# Antibody Fv variants against a Flavobacterium TonB C-terminal domain-containing protein

Target sequence: MIIITSCQKESSKPAIVNPPLKVKKEAPKKTVFEYGVDENDKEIYNRTLVDSSPEYPGGINKFNIFLTKTYVMPKEAVENEAMGGIFTSFVIEKDGTLSQIKLLRDFGYGSGEELVRVLKLSPNWTPALKGGKRVRYIYSFPFYVK

Starting Fv: VH: QVQLQESGPGLVKPSETLSLTCTVSGFSINDGLWHWVRQAPGKGLEWLGVILADGKADYNTPFTSRLTISVDTSKNQFSLKLSSVTAADTAVYYCARLLSSYFDHWGQGTLVTVSS VL: EIVLTQSPDFQSVTPKEKVTITCRASQSVGTLLHWYQQKPDQSPKLLIKHASTLESGIPSRFSGSGSGTDFTLTINSLEAEDAATYYCQQSLRILLTFGQGTKLEIK

Structure prediction before any mutation:
């Protein structure tokens, strides 16, 4: 689980991650995708309500690598030596696609918009499981840029 | 019409736990950063902490050992528990939504008095 | 840990006059500085966002300026209803902070 430390401010933790762009295709077999879906369950769950959390392909470390390799610090932010946290949320759908990517907070200079762009390039995640079914899940995290 | 409303006991005994709930209407709790801010009588605003819809929370440094913020997405509510209270915790407690870096909606506030 | 220091702490003011309130940040916050008005027994109300952008529904006599460390809230022709406490707030860091407040009263 990603930990946000309130007191450390500009400390370089918590960390960040990411992998390559995924093109939509049916193809890869994934163990979690073998679970069924309740098409009538429209609810969006959080980490306290599910039996299994969603996962970026290869895990959190690969997500951090994807983010740091793909994120491009905006020119204005560099010129102003800007740094800070960017807060986003998105829904990980039952098929592992990301939807409802929202910028909740940033430190200006286009910093948040760039993260939204990067998240739109994410490959499919493995979805969350509840009661043996794939479910929709709200994911939120800070991304610290220094 | 967006509204945030604090609820909970207005009187709490010293050493006990202060517990408040903020009910959110007009917005989904999935759509924002949810905060608690308090104001002691005659004093300024003090930020307490934030919670995200996924349950992650962060707290102002003096409160990290005593404060817990939680969220119940099925009820569209988030809550505050502050343990081991003293008279210094007497204040008006506000819940508020932060979006785009500023607080765009505030509850009406509820006074909690810590007294024997 | 960004300290916001407002000036003055208190001011007794005459209607129709121009009032200026300052907020100084202990380090640069760019334009991530916002102003709130709080009338007695009410919750805070957003006035100015991002240093200088007037919130919808706020009278045009209010304006904000500044960037970096020095910010100003101006009321160009004070009305009696503007008697309130005013707070600045920064949003650069995850630890949000408010200024200590500036109380305006009518003479």
């Amino acid at each position: 689980m990603i930990i946000i430390t309130s007191c450390q401010k500009e400390s370089s933790k918590p960390a960040i991650v990411n992998p390559p762009l995924k093109v939509k295709k049916e193809a890869p077999k994934k163990t979690v995708f073998e679970y069924g879906v309740d098409e009538n369950d429209k609810e969006i769950y959080n980490r306290t309500l599910v039996d299994s959390s969603p996962e970026y392909p290869g895990g959190i470390n690969k997500f951090n690598i994807f983010l740091t390799k793909t994120y491009v610090m905006p020119k204005e932010a560099v010129e102003n030596e800007a740094m800070g946290g960017i807060f986003t949320s998105f829904v990980i759908e039952k098929d592992g696609t990301l939807s409802q990517i929202k910028l909740l907070r940033d430190f200006g200079y286009g910093s948040g918009e760039e993260l939204v762009r990067v998240l739109k390039l994410s490959p499919n995640w493995t979805p969350a499981l509840k009661g043996g079914k794939r479910v929709r899940y709200i994911y939120s995290f800070p991304f610290y840029v220094k | 019409q967006v509204q945030l409303q604090e609820s909970g006991p207005g009187l709490v005994k010293p050493s006990e736990t202060l517990s408040l709930t903020c009910t959110v209407s007009g917005f989904s709790i999935n759509d924002g950063l949810w905060h608690w801010v308090r104001q002691a009588p005659g004093k300024g605003l003090e930020w307490l902490g934030v919670i995200l819809a996924d349950g992650k929370a962060d707290y102002n440094t003096p409160f990290t050992s005593r404060l817990t913020i939680s969220v119940d997405t099925s009820k569209n509510q988030f809550s505050l528990k502050l343990s081991s209270v003293t008279a210094a915790d007497t204040a008006v407690y506000y819940c508020a939504r932060l979006l785009s870096s500023y607080f765009d909606h505030w509850g009406q506030g509820t006074l909690v008095t810590v007294s024997s | 840990e960004i300290v916001l220091t407002q000036s003055p702490d208190f001011q007794s003011v005459t209607p129709k006059e121009k009032v200026t309130i300052t907020c100084r940040a202990s380090q640069s916050v760019g334009t991530l500085l916002h102003w709130y008005q709080q009338k007695p027994d009410q919750s805070p109300k957003l006035l100015i966002k991002h240093a200088s952008t007037l919130e919808s529904g706020i009278p045009s006599r209010f304006s904000g300026s500044g960037s970096g460390t020095d910010f100003t809230l101006t009321i160009n022709s004070l009305e009696a209803e503007d008697a309130a406490t005013y707070y600045c707030q920064q949003s650069l860091r995850i630890l949000l902070t408010f200024g200590q407040g500036t109380k305006l009263e009518i003479k």

The site on this TonB C-terminal domain-containing protein spans strand residues, including Phe87, Lys102 to Arg105, Ile138, Ser140 and Pro142, and the loops around Asn46 and Phe107. It mixes hydrophobic and positively charged side chains. Binder residues are marked HC (heavy chain) or LC (light chain), and unmarked residues belong to the target. Numbering is sequential along each chain.

Initially, HC Asp31 forms a salt bridge with Lys102, and HC Ser100 makes a backbone hydrogen bond with Leu104. HC Leu33, HC Leu98 and HC Leu99 together cover Leu104 and Arg105, while LC Leu32 rests on Phe107 and LC Ile94 on Phe87. All structures and outcomes here are computed estimates, and none has been measured.

## HC D58E + HC L99D

The mutant HC D58E + HC L99D ranks about level with the starting design, which is retained. HC Glu58 reaches Cys7, where the aspartate only grazed Thr5, and HC Asp99 gives up most of the leucine's contact with Leu104. The pose shifts and LC Leu92 meets Met83, so gains may offset losses.

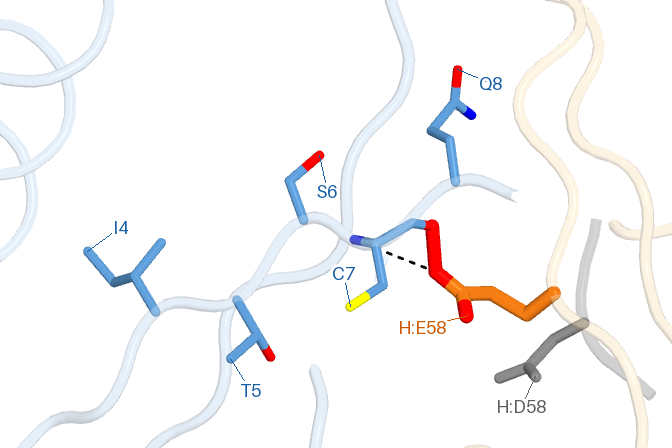
HC D58E near target Thr5 and Cys7, with the old side chain gray, the new one orange and target residues blue. Throughout, dashed lines are the polar contacts of just the one model drawn; the text follows the consensus of the predictions, so the two can differ.

## LC I94E + LC L95Y

LC I94E + LC L95Y is predicted to weaken binding greatly relative to the start. No reliable pose emerges. In the starting design, LC Ile94 lies against Phe87 and LC Leu95 has no consistent partner. A carboxylate beside an aromatic face is a plausible liability, though the bulky tyrosine may also contribute.

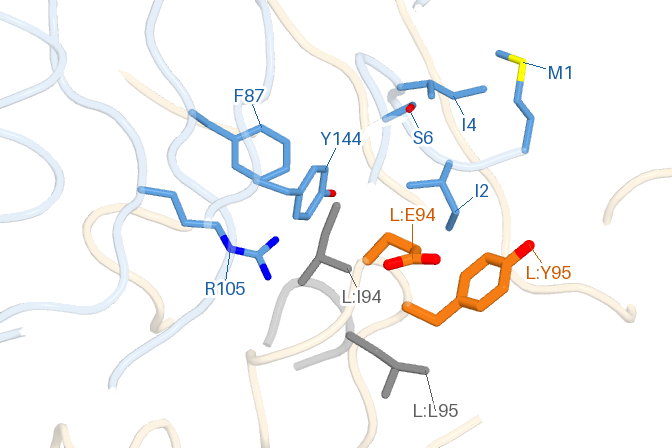
LC I94E + LC L95Y with target Phe87, Arg105 and Tyr144.

## HC G55L + HC L98R

With HC G55L + HC L98R, the Fv ranks far lower than the start, and its placement becomes uncertain. HC Leu98 originally rests on Arg105, so an arginine there probably brings like charges together. Replacing HC Gly55, which skims Arg47, could also constrain its loop.

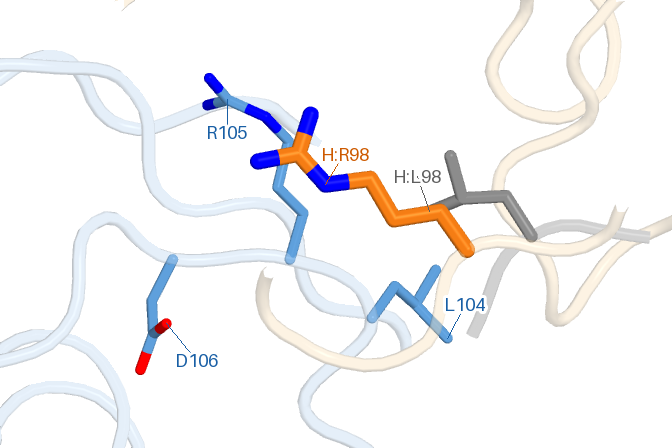
HC L98R with target Leu104, Arg105 and Asp106.

## HC D31T + LC I94L

The HC D31T + LC I94L mutant is expected to be a much weaker binder than the start. Its contacts cannot be assigned with confidence. Threonine cannot reproduce the salt bridge from HC Asp31 to Lys102, and leucine may fit Phe87 less well than the differently branched LC Ile94.

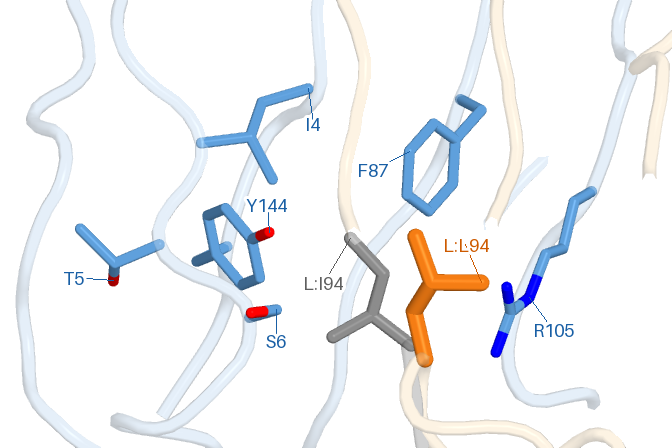
LC I94L, laid onto the earlier design's pose, with target Phe87, Arg105 and Tyr144.

## HC K56Y + HC L98E

HC K56Y + HC L98E is predicted to stabilize the complex and becomes the best design so far. HC Glu98 replaces the leucine's nonpolar contact with a salt bridge to Arg105. HC Tyr56 loses the lysine's hydrogen bond to the Ser140 backbone and only brushes Arg47, Phe87 and Pro142. Charge pairing is the likelier explanation, consistent with the earlier arginine result, but the two changes are not tested separately.

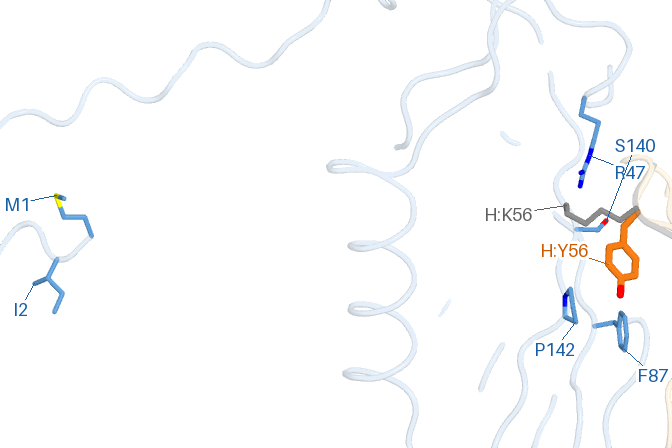
HC K56Y with target Arg47, Phe87, Ser140 and Pro142.

## HC D58K + HC S101N

Adding HC D58K + HC S101N gives a mutant that ranks higher, and both changes carry forward. HC Asn101 lies along Arg105 and hydrogen-bonds to the Asp106 backbone, which the shorter serine scarcely reached. Neither residue at HC position 58 holds a steady contact. Elsewhere, HC Tyr56 settles on Phe87, HC Leu52 meets Leu104, and the LC Ser91 backbone hydrogen-bonds to Arg105, suggesting a closer fit overall.

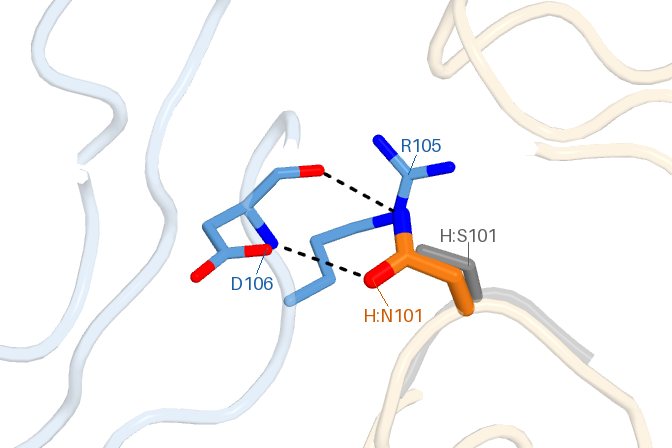
HC S101N with target Arg105 and Asp106, the old binder laid onto the new pose.

## LC S91Y + LC L96F

LC S91Y + LC L96F ranks lower than the best design so far. LC Phe96 engages Arg105 more fully than leucine did, and HC Asn101 gains a hydrogen bond to Asp106. However, LC Tyr91 loses the backbone bond to Arg105, and the contacts of HC Leu52 with Leu104, HC Tyr56 with Phe87 and LC Ile94 with Arg105 lapse. The added rings may crowd this region.

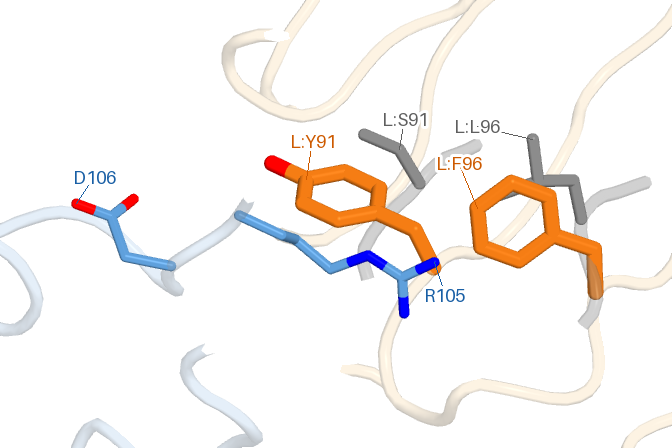
LC S91Y + LC L96F with target Arg105 and Asp106.

## HC L33W + HC L99F

Together, HC L33W + HC L99F are predicted to destabilize the complex severely, leaving no dependable pose. Both original leucines contact Leu104, and HC Leu33 also meets Arg105. Larger, rigid rings probably do not fit this close to the target strand.

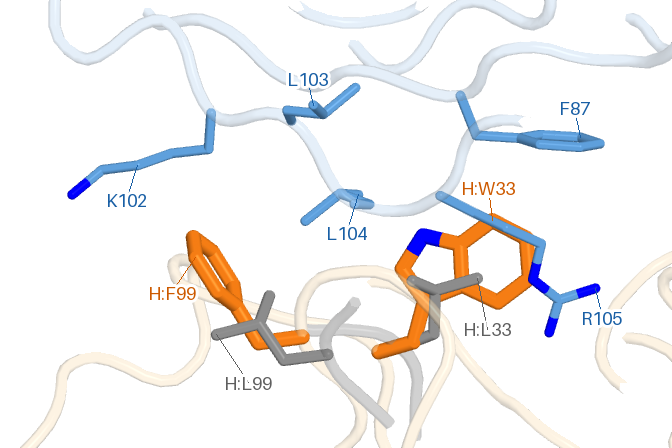
HC L33W + HC L99F with target Phe87, Leu104 and Arg105.

## HC G55E + LC L32F

HC G55E + LC L32F is predicted to strengthen binding, making this the best design so far. Whereas glycine only skimmed Asn46, HC Glu55 rests against Thr48 and hydrogen-bonds to it. LC Phe32 extends the leucine's Phe107 contact to Gly108, plausibly because a flat ring suits the exposed backbone at a glycine.

The HC Asp54 backbone also bonds to Arg47, framework HC Thr73 reaches Asn46, and LC Leu92 meets Phe107. HC Leu52 leaves Leu104, and HC Asp54 leaves Ile138. Either change could account for the net gain.

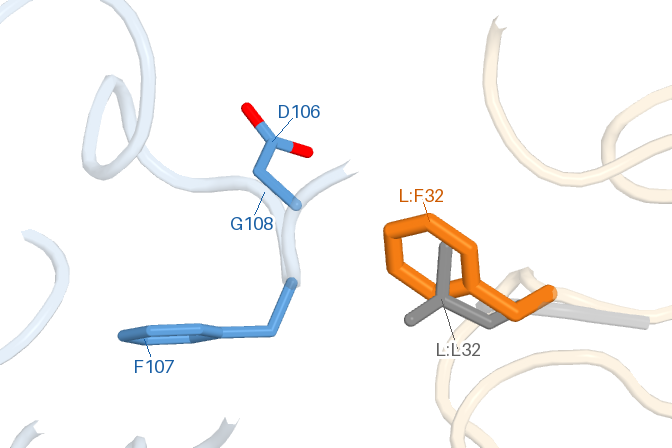
LC L32F with target Asp106, Phe107 and Gly108.

## HC L52V + HC N101D

The mutant HC L52V + HC N101D ranks far lower and cannot be placed reliably. Valine may be too short to maintain the contact of HC Leu52 with Phe87. Aspartate lacks the amide with which HC Asn101 can donate a hydrogen bond to the Asp106 backbone, and it may be repelled by that acidic residue despite the nearby Arg105.

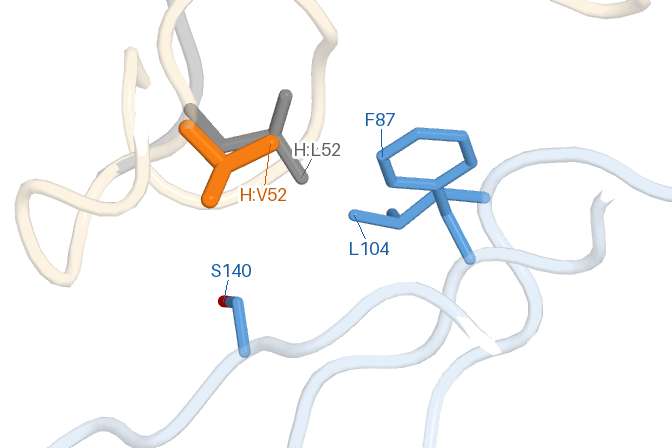
HC L52V with target Phe87, Leu104 and Ser140.

## HC D54N + LC F32H

HC D54N + LC F32H is expected to be a much weaker binder than the best design so far. HC Asn54 trades the backbone bond with Arg47 for a bond to the Ser140 backbone. LC His32 stays on Phe107 and bonds to its backbone, but loses Gly108. HC Glu55 gains a salt bridge to Arg47 while losing its packing against Thr48, and HC Ala53 and LC Leu92 leave Ile138 and Phe107, respectively. The new polar contacts apparently do not compensate for the lost packing.

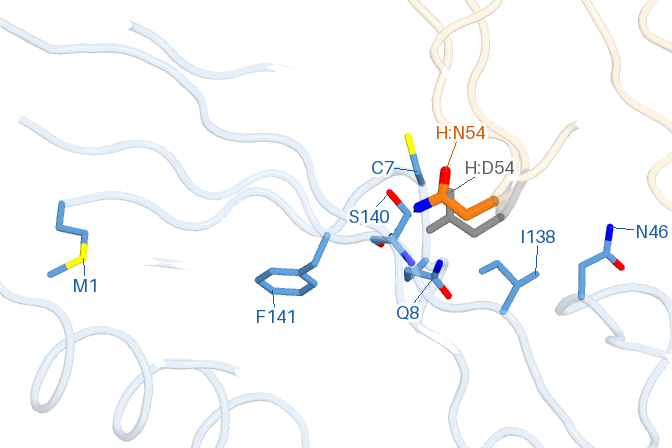
HC D54N with target Asn46, Ile138 and Ser140.

## HC G32V + LC F32I

For HC G32V + LC F32I, the prediction is a sharp weakening of binding. HC Val32, like the glycine, only grazes Leu104. LC Ile32 loses Phe107 and hardly reaches Gly108. HC Leu33 and HC Glu98 also stop packing against Arg105, and HC Thr73 leaves Asn46, suggesting that the interface loosens well beyond the changed residues.

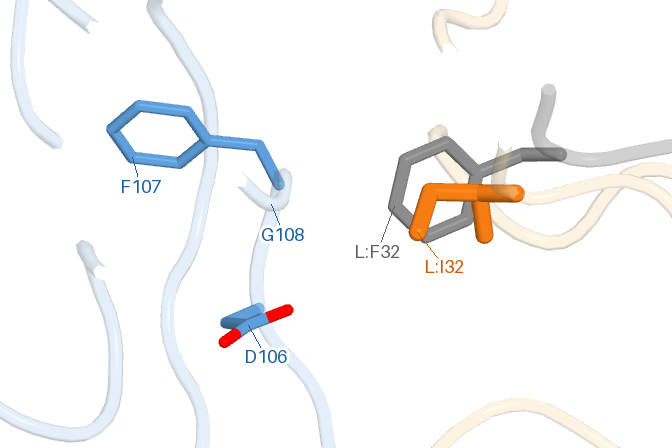
LC F32I with target Asp106, Phe107 and Gly108.

## HC L33F + LC F32L

HC L33F + LC F32L ranks far lower than the best design so far. HC Phe33 keeps the leucine's partners and adds Phe87, while the restored LC Leu32 contacts Phe107 but not Gly108. The backbone bond to Arg105 moves from LC Ser91 to LC Arg93, and HC Thr73 loses Asn46. These modest differences do not readily explain so large a drop.

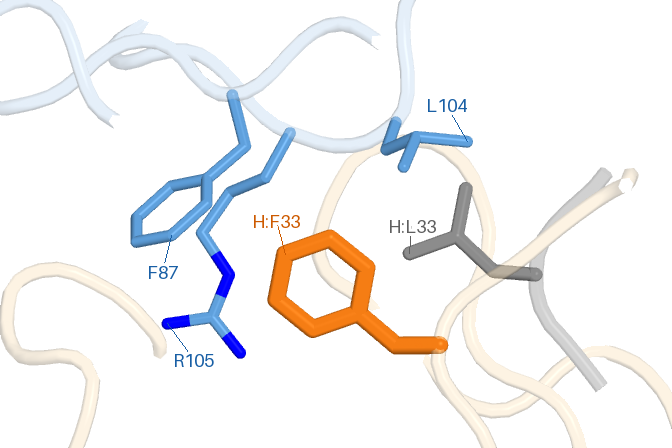
HC L33F with target Phe87, Leu104 and Arg105.

## LC F32T + LC L96W

LC F32T + LC L96W is predicted to destabilize the complex. The small LC Thr32 holds neither Phe107 nor Gly108, and LC Trp96, like the leucine, makes only glancing contact. HC Glu55 gains Arg47 and LC Ile94 gains Tyr144, but reduced packing around Arg105 and Phe107 probably outweighs this.

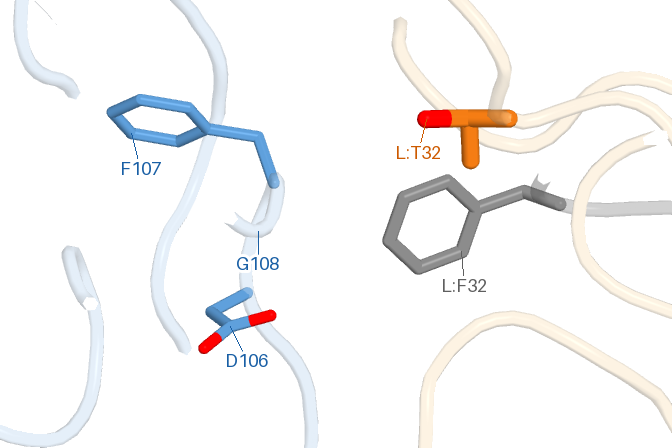
LC F32T with target Asp106, Phe107 and Gly108.

## HC G55E + K56Y + D58K + L98E + S101N and LC L32F

The best design overall carries these six changes. It ranks far higher than the start and has a confidently predicted interface.

Final Fv: VH: QVQLQESGPGLVKPSETLSLTCTVSGFSINDGLWHWVRQAPGKGLEWLGVILADEYAKYNTPFTSRLTISVDTSKNQFSLKLSSVTAADTAVYYCARELSNYFDHWGQGTLVTVSS VL: EIVLTQSPDFQSVTPKEKVTITCRASQSVGTFLHWYQQKPDQSPKLLIKHASTLESGIPSRFSGSGSGTDFTLTINSLEAEDAATYYCQQSLRILLTFGQGTKLEIK

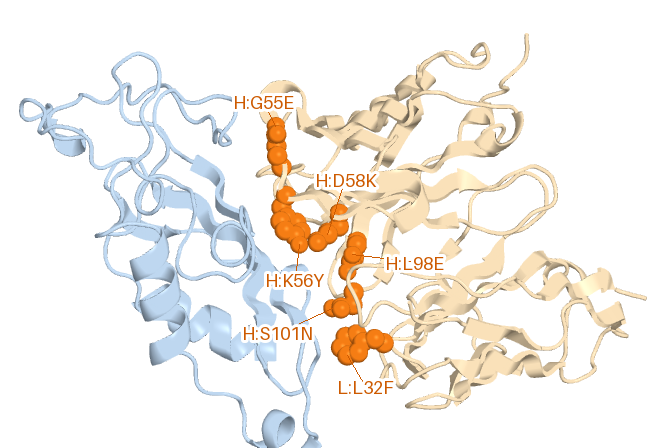
The final complex, with the target pale blue, the binder pale orange and side chains that differ from the start as orange spheres.

## What the target wants from a binder

Because every mutant combines two changes, preferences at single positions are inferences. The predictions favor surrounding Arg105 with an acid at HC 98, a neutral amide at HC 101 and the backbone of a small residue at LC 91. They also favor phenylalanine at LC 32 across Phe107 and Gly108, since mutants with histidine, isoleucine, leucine or threonine there all rank lower.

Around this core, the favored design pairs HC Asp31 with Lys102 and sets HC Asp54 and HC Glu55 against Arg47 and Thr48. HC Leu33 and HC Leu99 cover Leu104, whose backbone bonds to HC Ser100, while HC Leu52, HC Tyr56 and LC Ile94 supply hydrophobic surface for Phe87.

The predictions disfavor positive charge at HC 98, acids at LC 94 or HC 101, and large rings at HC 33, LC 91 or LC 96. They also weigh against giving up established packing in exchange for extra polar contacts.